Mutation by mutation: a minibinder against an SRPBCC domain protein

The starting design is a 75-residue minibinder that sits against its target mainly through its first and fourth beta strands. The target is an SRPBCC domain-containing protein from Actinomycetota, and the sequence used here may be just one domain of it. Every structure and effect described here is computed, and none comes from a binding experiment.

Target sequence: MSEAVVIEAVRKTITVDCAVEEAFRVFTTDAISWWPIDTHSIHGTEVREIVFEERQGGDFYEVAAGGERGHWGTIIAWEPPGRLVLGWNILKQEAIGTEVEVRFTPEGDGTRVELEHRGWETLAEGAAAKRDDYDTGWDHVLRFYERRLEA

Starting binder sequence: QRVLHAFSILRRKSDKSIVILARIDGKSKAVPYEENKELLLKDPARLLKIIKENGVVVDEEDYFPIGYIQFFEDQ

Predicted structure:
């Protein structure tokens, strides 16, 4: 703990062929339409909704067919259409965890989407390996987002 | 003094089962999520003991990461 461990953030940059408002909406409001729920969710194929409570301090969670929620995180910043920051934690208690920041910036005729998942040094043993797992995981998840936005 | 522990929630690639995993002595050990999920919230120290005693050693590359939680345990 007293010895600093520097663990590089996961950083992803993609470009999508839509305006920032649509890129933000599809990432958030329409997340259920593209998120790979069969692999990257608590309730799997039973998930019916992915919810962003659109405010600072709001919850970010899935809802299964029977109404059961699976908490994913807390919204630290909600700044549509350009930016959101999520506290990435399954439980809300003692919110010691990582943050995911997503920024949406005009770039040419489309939108540059930049994701940064940071704060890995706050995790217990195995944080570097966890960061690497999420590095691969975000590549997978973001491919579905890109596909959703393709014409 | 307080010791920081973490649990990971993972989905197995081969059969889609969900586990709760902790690193114990440099190894990844897992137990089934459904049987243990209430302890995750209510008694994470007891869950850690269950994983230490009953967990199956696994390779994290066989799983999709879903999420994680951290908690402090007093020594």
């Amino acid at each position: 703990m007293s010895e600093a461990v520097v663990i590089e953030a996961v950083r992803k940059t993609i470009t999508v062929d839509c305006a920032v408002e649509e890129a933000f909406r599809v990432f958030t409001t329409d997340a259920i339409s593209w998120w790979p729920i069969d692999t990257h969710s608590i309730h799997g194929t039973e998930v019916r909704e992915i919810v962003f409570e659109e405010r600072q301090g709001g919850d970010f969670y899935e809802v299964a067919a029977g109404g059961e929620r699976g908490h994913w995180g807390t919204i630290i910043a909600w700044e549509p259409p350009g930016r959101l920051v999520l506290g990435w934690n399954i439980l809300k208690q003692e919110a010691i965890g990582t943050e995911v920041e997503v920024r949406f910036t005009p770039e040419g005729d489309g939108t540059r989407v930049e994701l940064e998942h940071r704060g890995w040094e706050t995790l217990a043993e195995g944080a570097a390996a966890k960061r690497d797992d999420y590095d691969t995981g975000w590549d997978h998840v973001l491919r579905f987002y890109e596909r959703r936005l393709e014409a | 003094q307080r010791v920081l522990h973490a649990f990971s929630i993972l989905r197995r690639k081969s059969d889609k089962s969900i586990v709760i995993l902790a690193r114990i002595d440099g190894k990844s050990k897992a137990v089934p999520y459904e049987e243990n999920k209430e302890l995750l919230l209510k008694d994470p120290a007891r869950l850690l003991k269950i994983i230490k005693e009953n967990g199956v050693v696994v390779d994290e590359e066989d799983y999709f990461p879903i999420g994680y939680i951290q908690f402090f345990e007093d020594q």

Along the binder's fourth strand, Phe64 and Ile66 rest on the target loop that runs from Thr39 to Ile42. Binder Pro65 meets target Asp133 and Tyr134 on a helix, while Tyr68 and Ile69 lie by a second target loop, around Ile90 and Leu91. On the binder's first strand, Leu4 touches target Ala124 and Arg11 hydrogen bonds to the backbone of target Ser41 and Ile42. Each variant changes only the binder and is compared with the baseline, meaning the best design up to that point.

What happens with phenylalanine in place of Tyr33? The variant ranks about the same, so tyrosine stays. This binder loop residue still leans on target Ile42 without its hydroxyl and now reaches target Leu91 too, while binder Gln70 loses a hydrogen bond to the backbone of target Thr122. The ring appears to be enough for this nonpolar spot.

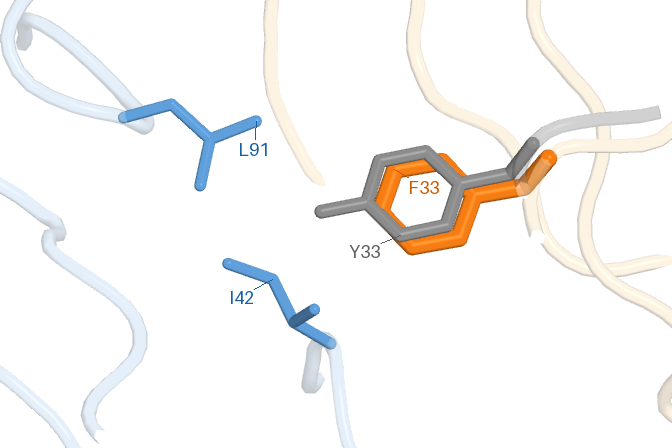
Phenylalanine (orange) in place of Tyr33 (gray), with target Ile42 and Leu91 (blue). Dashes in these pictures mark polar contacts in a single prediction; only those that persist from model to model count as bonds in the text.

What about arginine in place of His5, together with tyrosine in place of Ile69? The pair is predicted to bind more tightly and becomes the baseline. Position 5 only grazes target Ala124 before and after. Tyr69 keeps the isoleucine's contact with target Leu91 and extends to Gln93, which its binder neighbors Tyr68 and Gln70 now touch as well. Some contacts go, including that of binder Pro65 with target Tyr134. The broader ring is a plausible source of the gain, but neither mutation is tested alone.

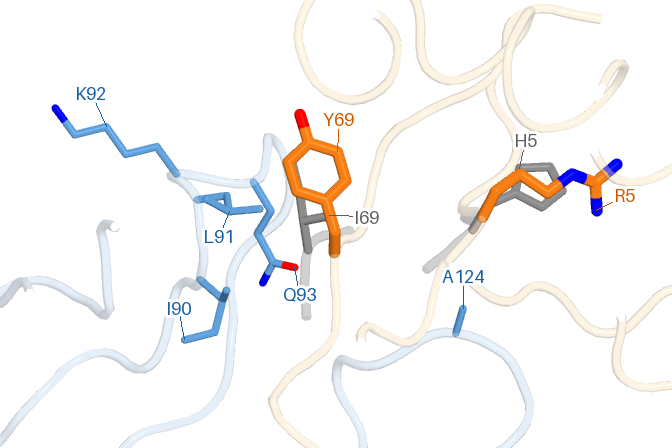
Tyrosine in place of Ile69 and arginine in place of His5, with target Leu91, Gln93 and Ala124.

How does leucine in place of Pro65 fare? It gives a predicted gain and is carried forward. In the baseline, proline packs against target Asp133, whereas leucine spans both Asp133 and Tyr134. A longer nonpolar side chain probably covers this helix surface better, and leucine may also suit the binder's strand, since proline restricts the backbone and lacks an amide hydrogen.

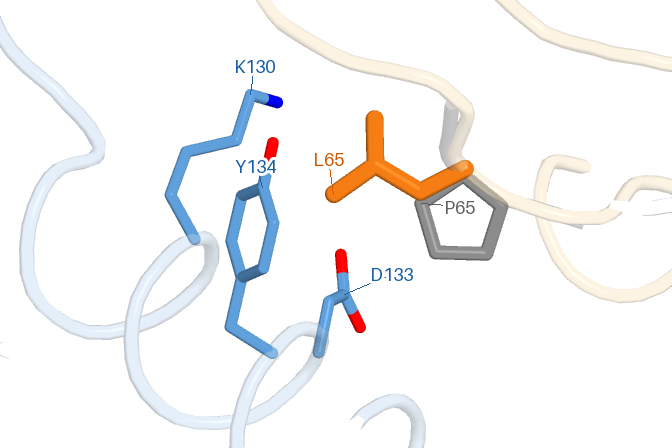
Leucine in place of Pro65, with target Lys130, Asp133 and Tyr134.

Does serine in place of Ala6 make a difference? Predicted binding is essentially unchanged, and alanine is kept. Alanine sits on the first strand at the fringe of target Ala124, and serine only brushes that residue and target Lys130. The added hydroxyl seems to find no useful partner.

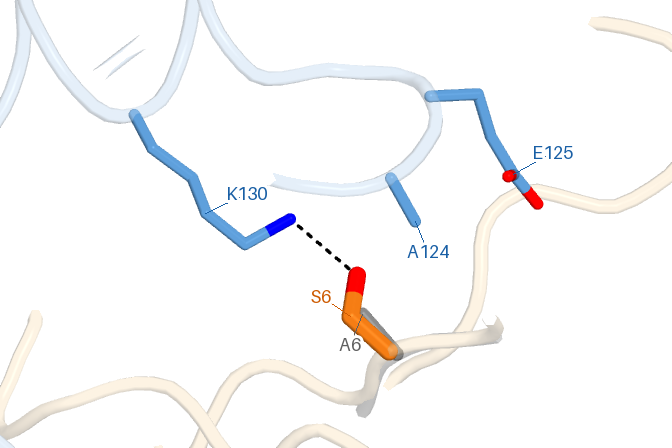
Serine in place of Ala6, with target Ala124, Glu125 and Lys130.

What does tyrosine in place of Leu40 do? It brings a large predicted loss. Leucine, on the binder's first helix, hardly reaches target Leu91, while tyrosine presses against it. Nearby, however, binder Tyr68 loses its packing on target Gln93 and its hydrogen bond to target Thr98, and binder Gln70 loses a hydrogen bond to Gln93. The bulky ring may disturb the seating of the fourth strand, though other contacts form and the cause is uncertain.

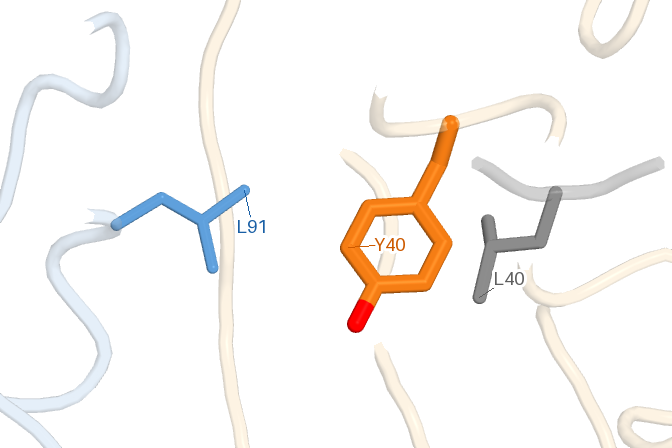
Tyrosine in place of Leu40, with target Leu91.

How does histidine in place of Phe64 compare? It is predicted to bind more weakly. Both rings lie against target Thr39 and His40, so the contacts alone do not explain the difference. Histidine is smaller and more polar, and may be less favorable to bury against this loop.

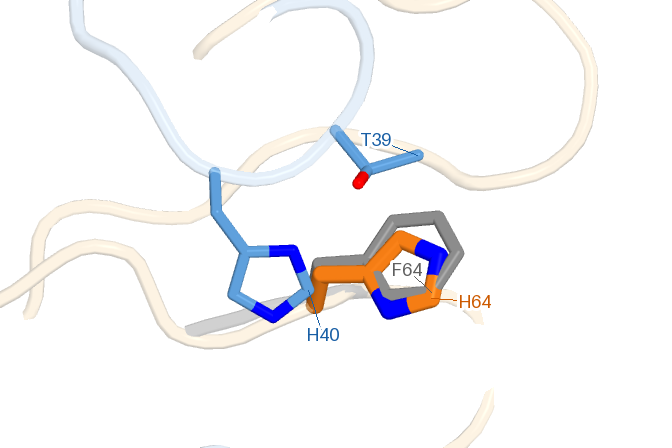
Histidine in place of Phe64, with target Thr39 and His40.

And serine in place of Ile66? This variant ranks far worse. Isoleucine fits against target Ser41, but with serine the binder cannot be placed reliably on the target, leaving no new contacts to interpret. A likely reason is the loss of a branched, nonpolar side chain that both fills space and favors a strand.

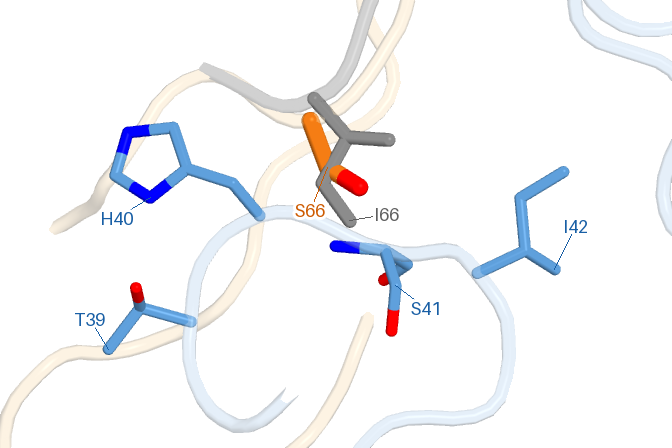
Serine in place of Ile66, laid onto the baseline's pose, with target Thr39 through Ile42.

What comes of tryptophan in place of Tyr69? It ranks level with the baseline, which keeps its tyrosine. Tryptophan covers the same target residues, Leu91 and Gln93, and adds a hydrogen bond to the Leu91 backbone. That bond brings no clear predicted benefit, perhaps because polar groups must give up water to pair with each other.

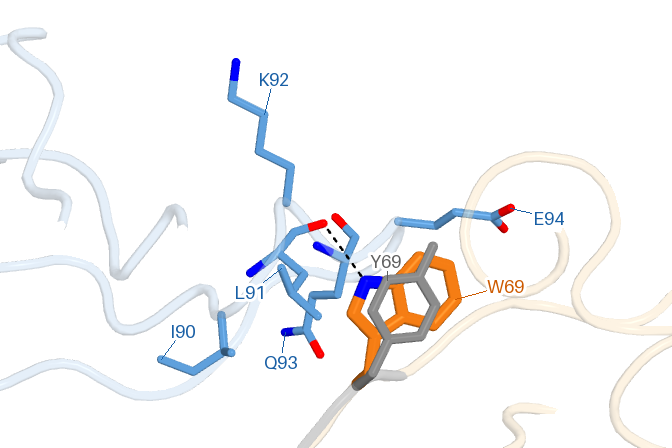
Tryptophan in place of Tyr69, with target Ile90 through Glu94.

What is the effect of asparagine in place of Phe64? It is expected to reduce affinity sharply. Phenylalanine covers target Thr39 and His40, but asparagine reaches only His40. Set beside the milder loss with histidine, this suggests that the position benefits from both the breadth of a ring and its nonpolar character.

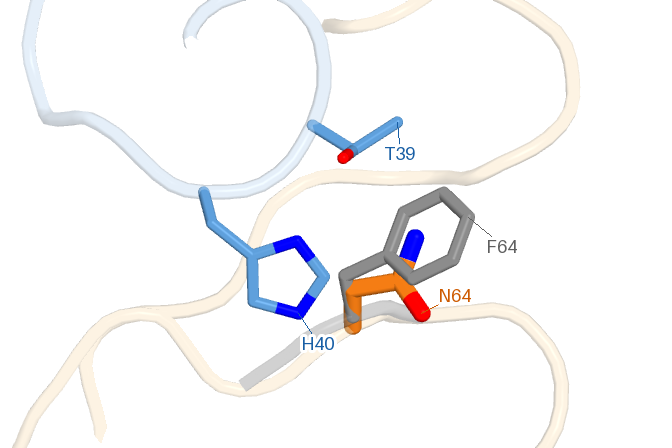
Asparagine in place of Phe64, with target Thr39 and His40.

Does tyrosine in place of Phe72 change anything? The prediction hardly moves, and phenylalanine remains. Either residue rests on target Ala95 and hydrogen bonds through its backbone to target Glu94. Neither interaction needs a hydroxyl, which probably explains the tie.

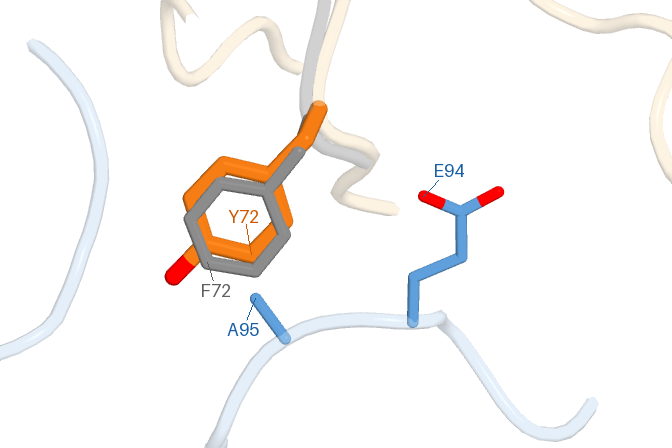
Tyrosine in place of Phe72, with target Glu94 and Ala95.

What happens with threonine in place of both Tyr68 and Tyr69? The variant ranks about equal, so the baseline stands. The tyrosines cover a wide target patch that includes Trp88, Leu91, Gln93, Leu123 and Tyr134. With threonines the binder shifts: both hydrogen bond to the backbone of target Ile90, Thr68 bonds to target Tyr134, and Thr69 touches target Lys92. Binder Leu4 also gains a backbone hydrogen bond with target Ala124. The new arrangement seems to compensate for the missing rings, though either mutation alone might behave differently.

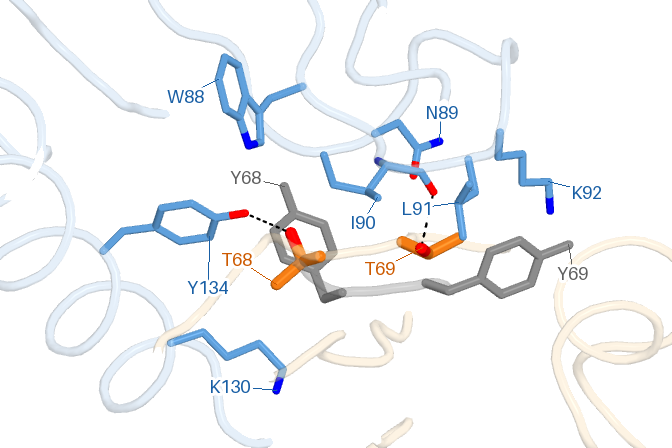
Threonines in place of Tyr68 and Tyr69, with target Trp88 through Lys92, Lys130 and Tyr134.

Where does proline in place of Leu4 land? It ranks worse. Leucine nestles against target Leu123 and Ala124, whereas proline only skims Ala124, and binder Gln70 and Phe71 lose contacts with the target loop at Gln93 and Glu94. Proline's shorter reach and poor fit in a strand could both contribute.

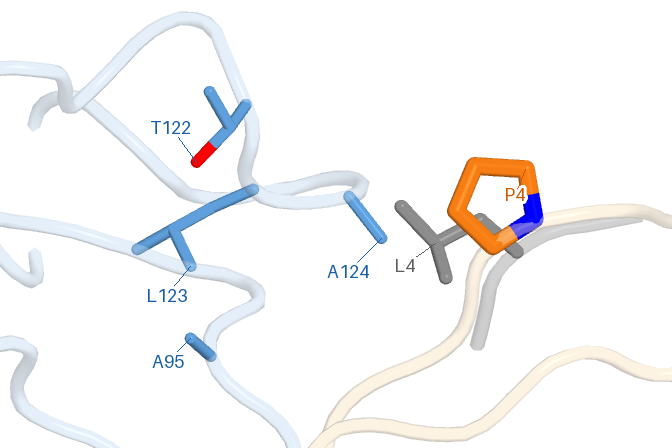
Proline in place of Leu4, with target Ala95, Thr122, Leu123 and Ala124.

What about glycine in place of Lys37, combined with phenylalanine in place of Tyr69? Together they give a predicted loss. Glycine removes the lysine's salt bridge to target Glu68 and may loosen the binder's helix, while phenylalanine preserves the packing on target Leu91 and Gln93. The contacts point toward position 37, but the paired change cannot establish that.

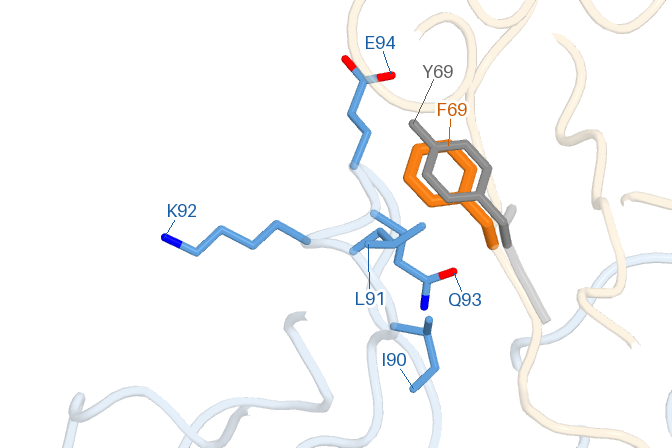
Phenylalanine in place of Tyr69, with target Ile90 through Glu94.

How does lysine in place of Leu65 fare? It is predicted to bind far more weakly. Leucine lies across target Asp133 and Tyr134, while the lysine variant has no dependable binding position. Lysine could in principle pair with the aspartate, but the result suggests that this spot calls for nonpolar packing and makes a charge costly to bury.

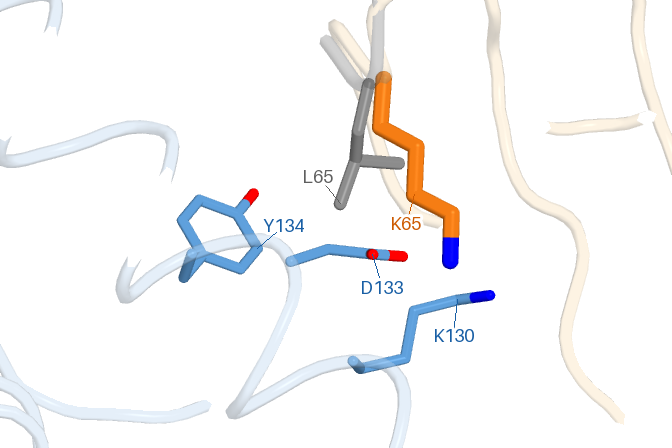
Lysine in place of Leu65, laid onto the baseline's pose, with target Lys130, Asp133 and Tyr134.

What does arginine in place of Leu10 do? It is expected to enhance affinity and joins the baseline. Leucine has no consistent contact with the target, but arginine reaches from the first strand to form a salt bridge with target Asp133. Binder Tyr68 gives up some contacts and gains a hydrogen bond to the same aspartate, and binder Ile9 regains an earlier contact with target Ile90. Unlike position 65, this site can apparently supply a positive charge without sacrificing interface packing of its own.

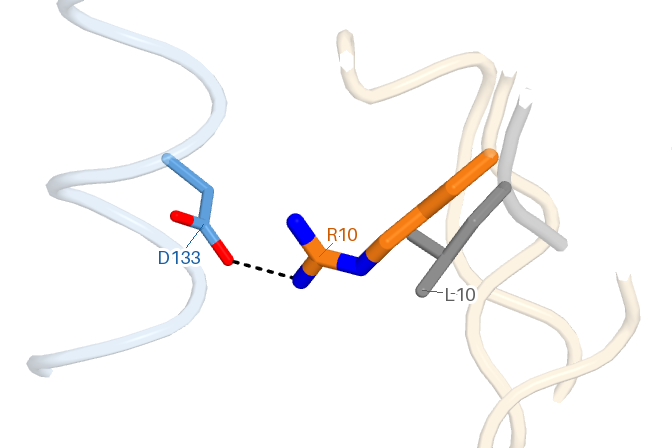
Arginine in place of Leu10, with target Asp133.

What follows from leucine in place of both Ile66 and Phe72? The result is a large predicted loss. Leu66 still meets target His40 and Ser41, but Leu72 lets go of target Glu94 and Ala95. The binder shifts, and the salt bridge from its Lys37 to target Glu68 is among the contacts that disappear. The missing ring, the altered branching at position 66, or both could be responsible.

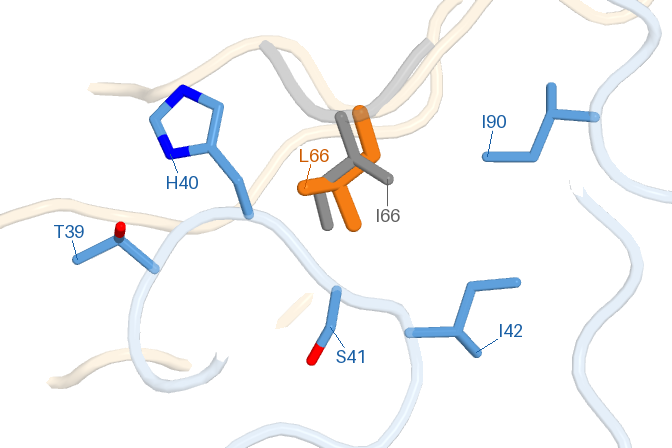
Leucine in place of Ile66, with target Thr39 through Ile42 and Ile90.

How does phenylalanine in place of Gly67 compare? It ranks far worse. Glycine makes only glancing contact with target Ile90 and Tyr134. The new ring packs against Ile90, but the binder moves, with its Ile9 leaving that residue and its Gln70 no longer packing on target Gln93. Glycine probably permits a close approach that leaves no room for a large side chain.

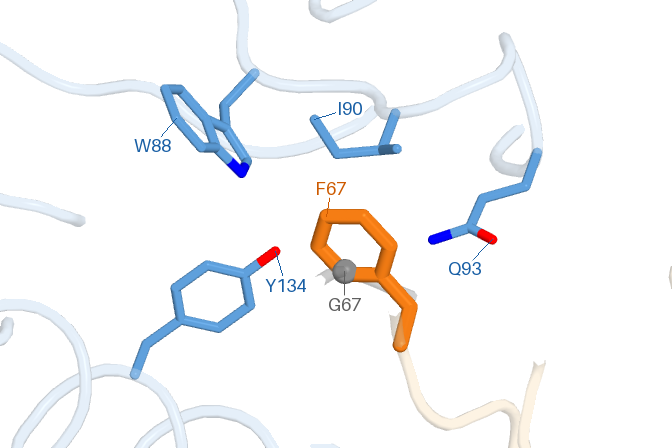
Phenylalanine in place of Gly67, with target Trp88, Ile90, Gln93 and Tyr134.

What happens with serine in place of both Leu65 and Gln70? Predicted binding is much weaker. Ser65 keeps contact with target Asp133 but falls short of Tyr134. Ser70 hydrogen bonds along target Gln93 to Ala95, yet lacks the glutamine's packing on target Gln93 and Leu123. The added hydrogen bonds seem unable to make up for the lost packing, although each mutation's share is unknown.

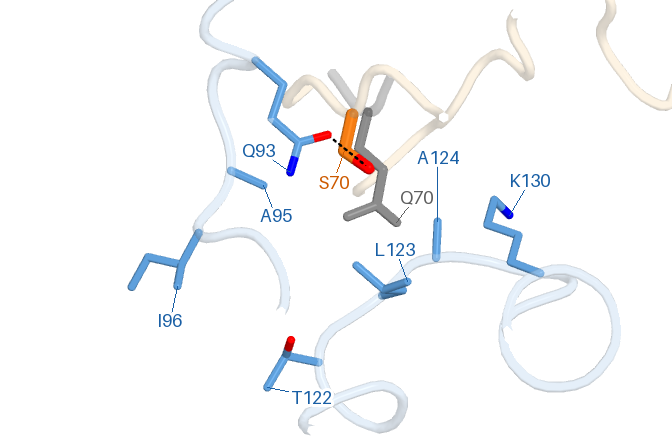
Serine in place of Gln70, with target residues including Gln93, Ala95 and Leu123.

The best design overall carries arginine in place of His5, arginine in place of Leu10, leucine in place of Pro65 and tyrosine in place of Ile69. It ranks far better than the start, and its interface is predicted with confidence.

Final binder sequence: QRVLRAFSIRRRKSDKSIVILARIDGKSKAVPYEENKELLLKDPARLLKIIKENGVVVDEEDYFLIGYYQFFEDQ

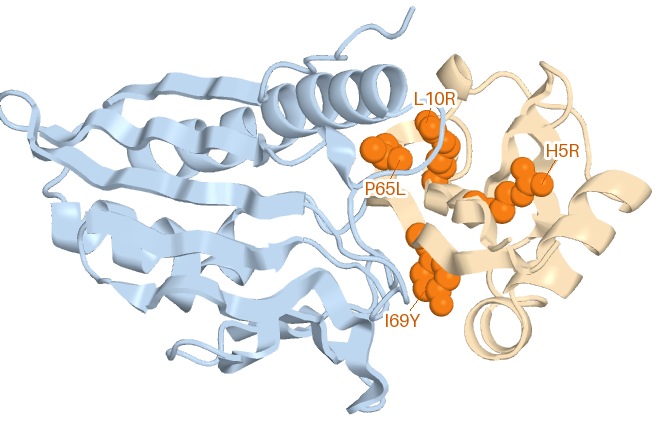
The final complex, with the target pale blue, the binder pale orange and the side chains that differ from the start as orange spheres.

Against this target, the predictions favor a binder whose fourth strand supplies closely fitted nonpolar packing. That means phenylalanine at position 64 against target Thr39 and His40, leucine at 65 across target Asp133 and Tyr134, isoleucine at 66 against target His40 and Ser41, and glycine at 67. Farther along there is more freedom. Tyrosine or tryptophan serves at 69, phenylalanine or tyrosine serves at 72, and paired threonines at 68 and 69 are tolerated in a shifted pose.

Around that strand, the predictions favor leucine at binder position 4 against target Leu123 and Ala124, and positive side chains within reach of the target's acidic residues. The clearest case is binder Arg10 with target Asp133, while the evidence for binder Lys37 with target Glu68 is less direct. They argue against polar or charged replacements at positions 64 to 66, proline at 4 or 65, and bulky rings at 40 or 67, even where such a ring makes a contact of its own.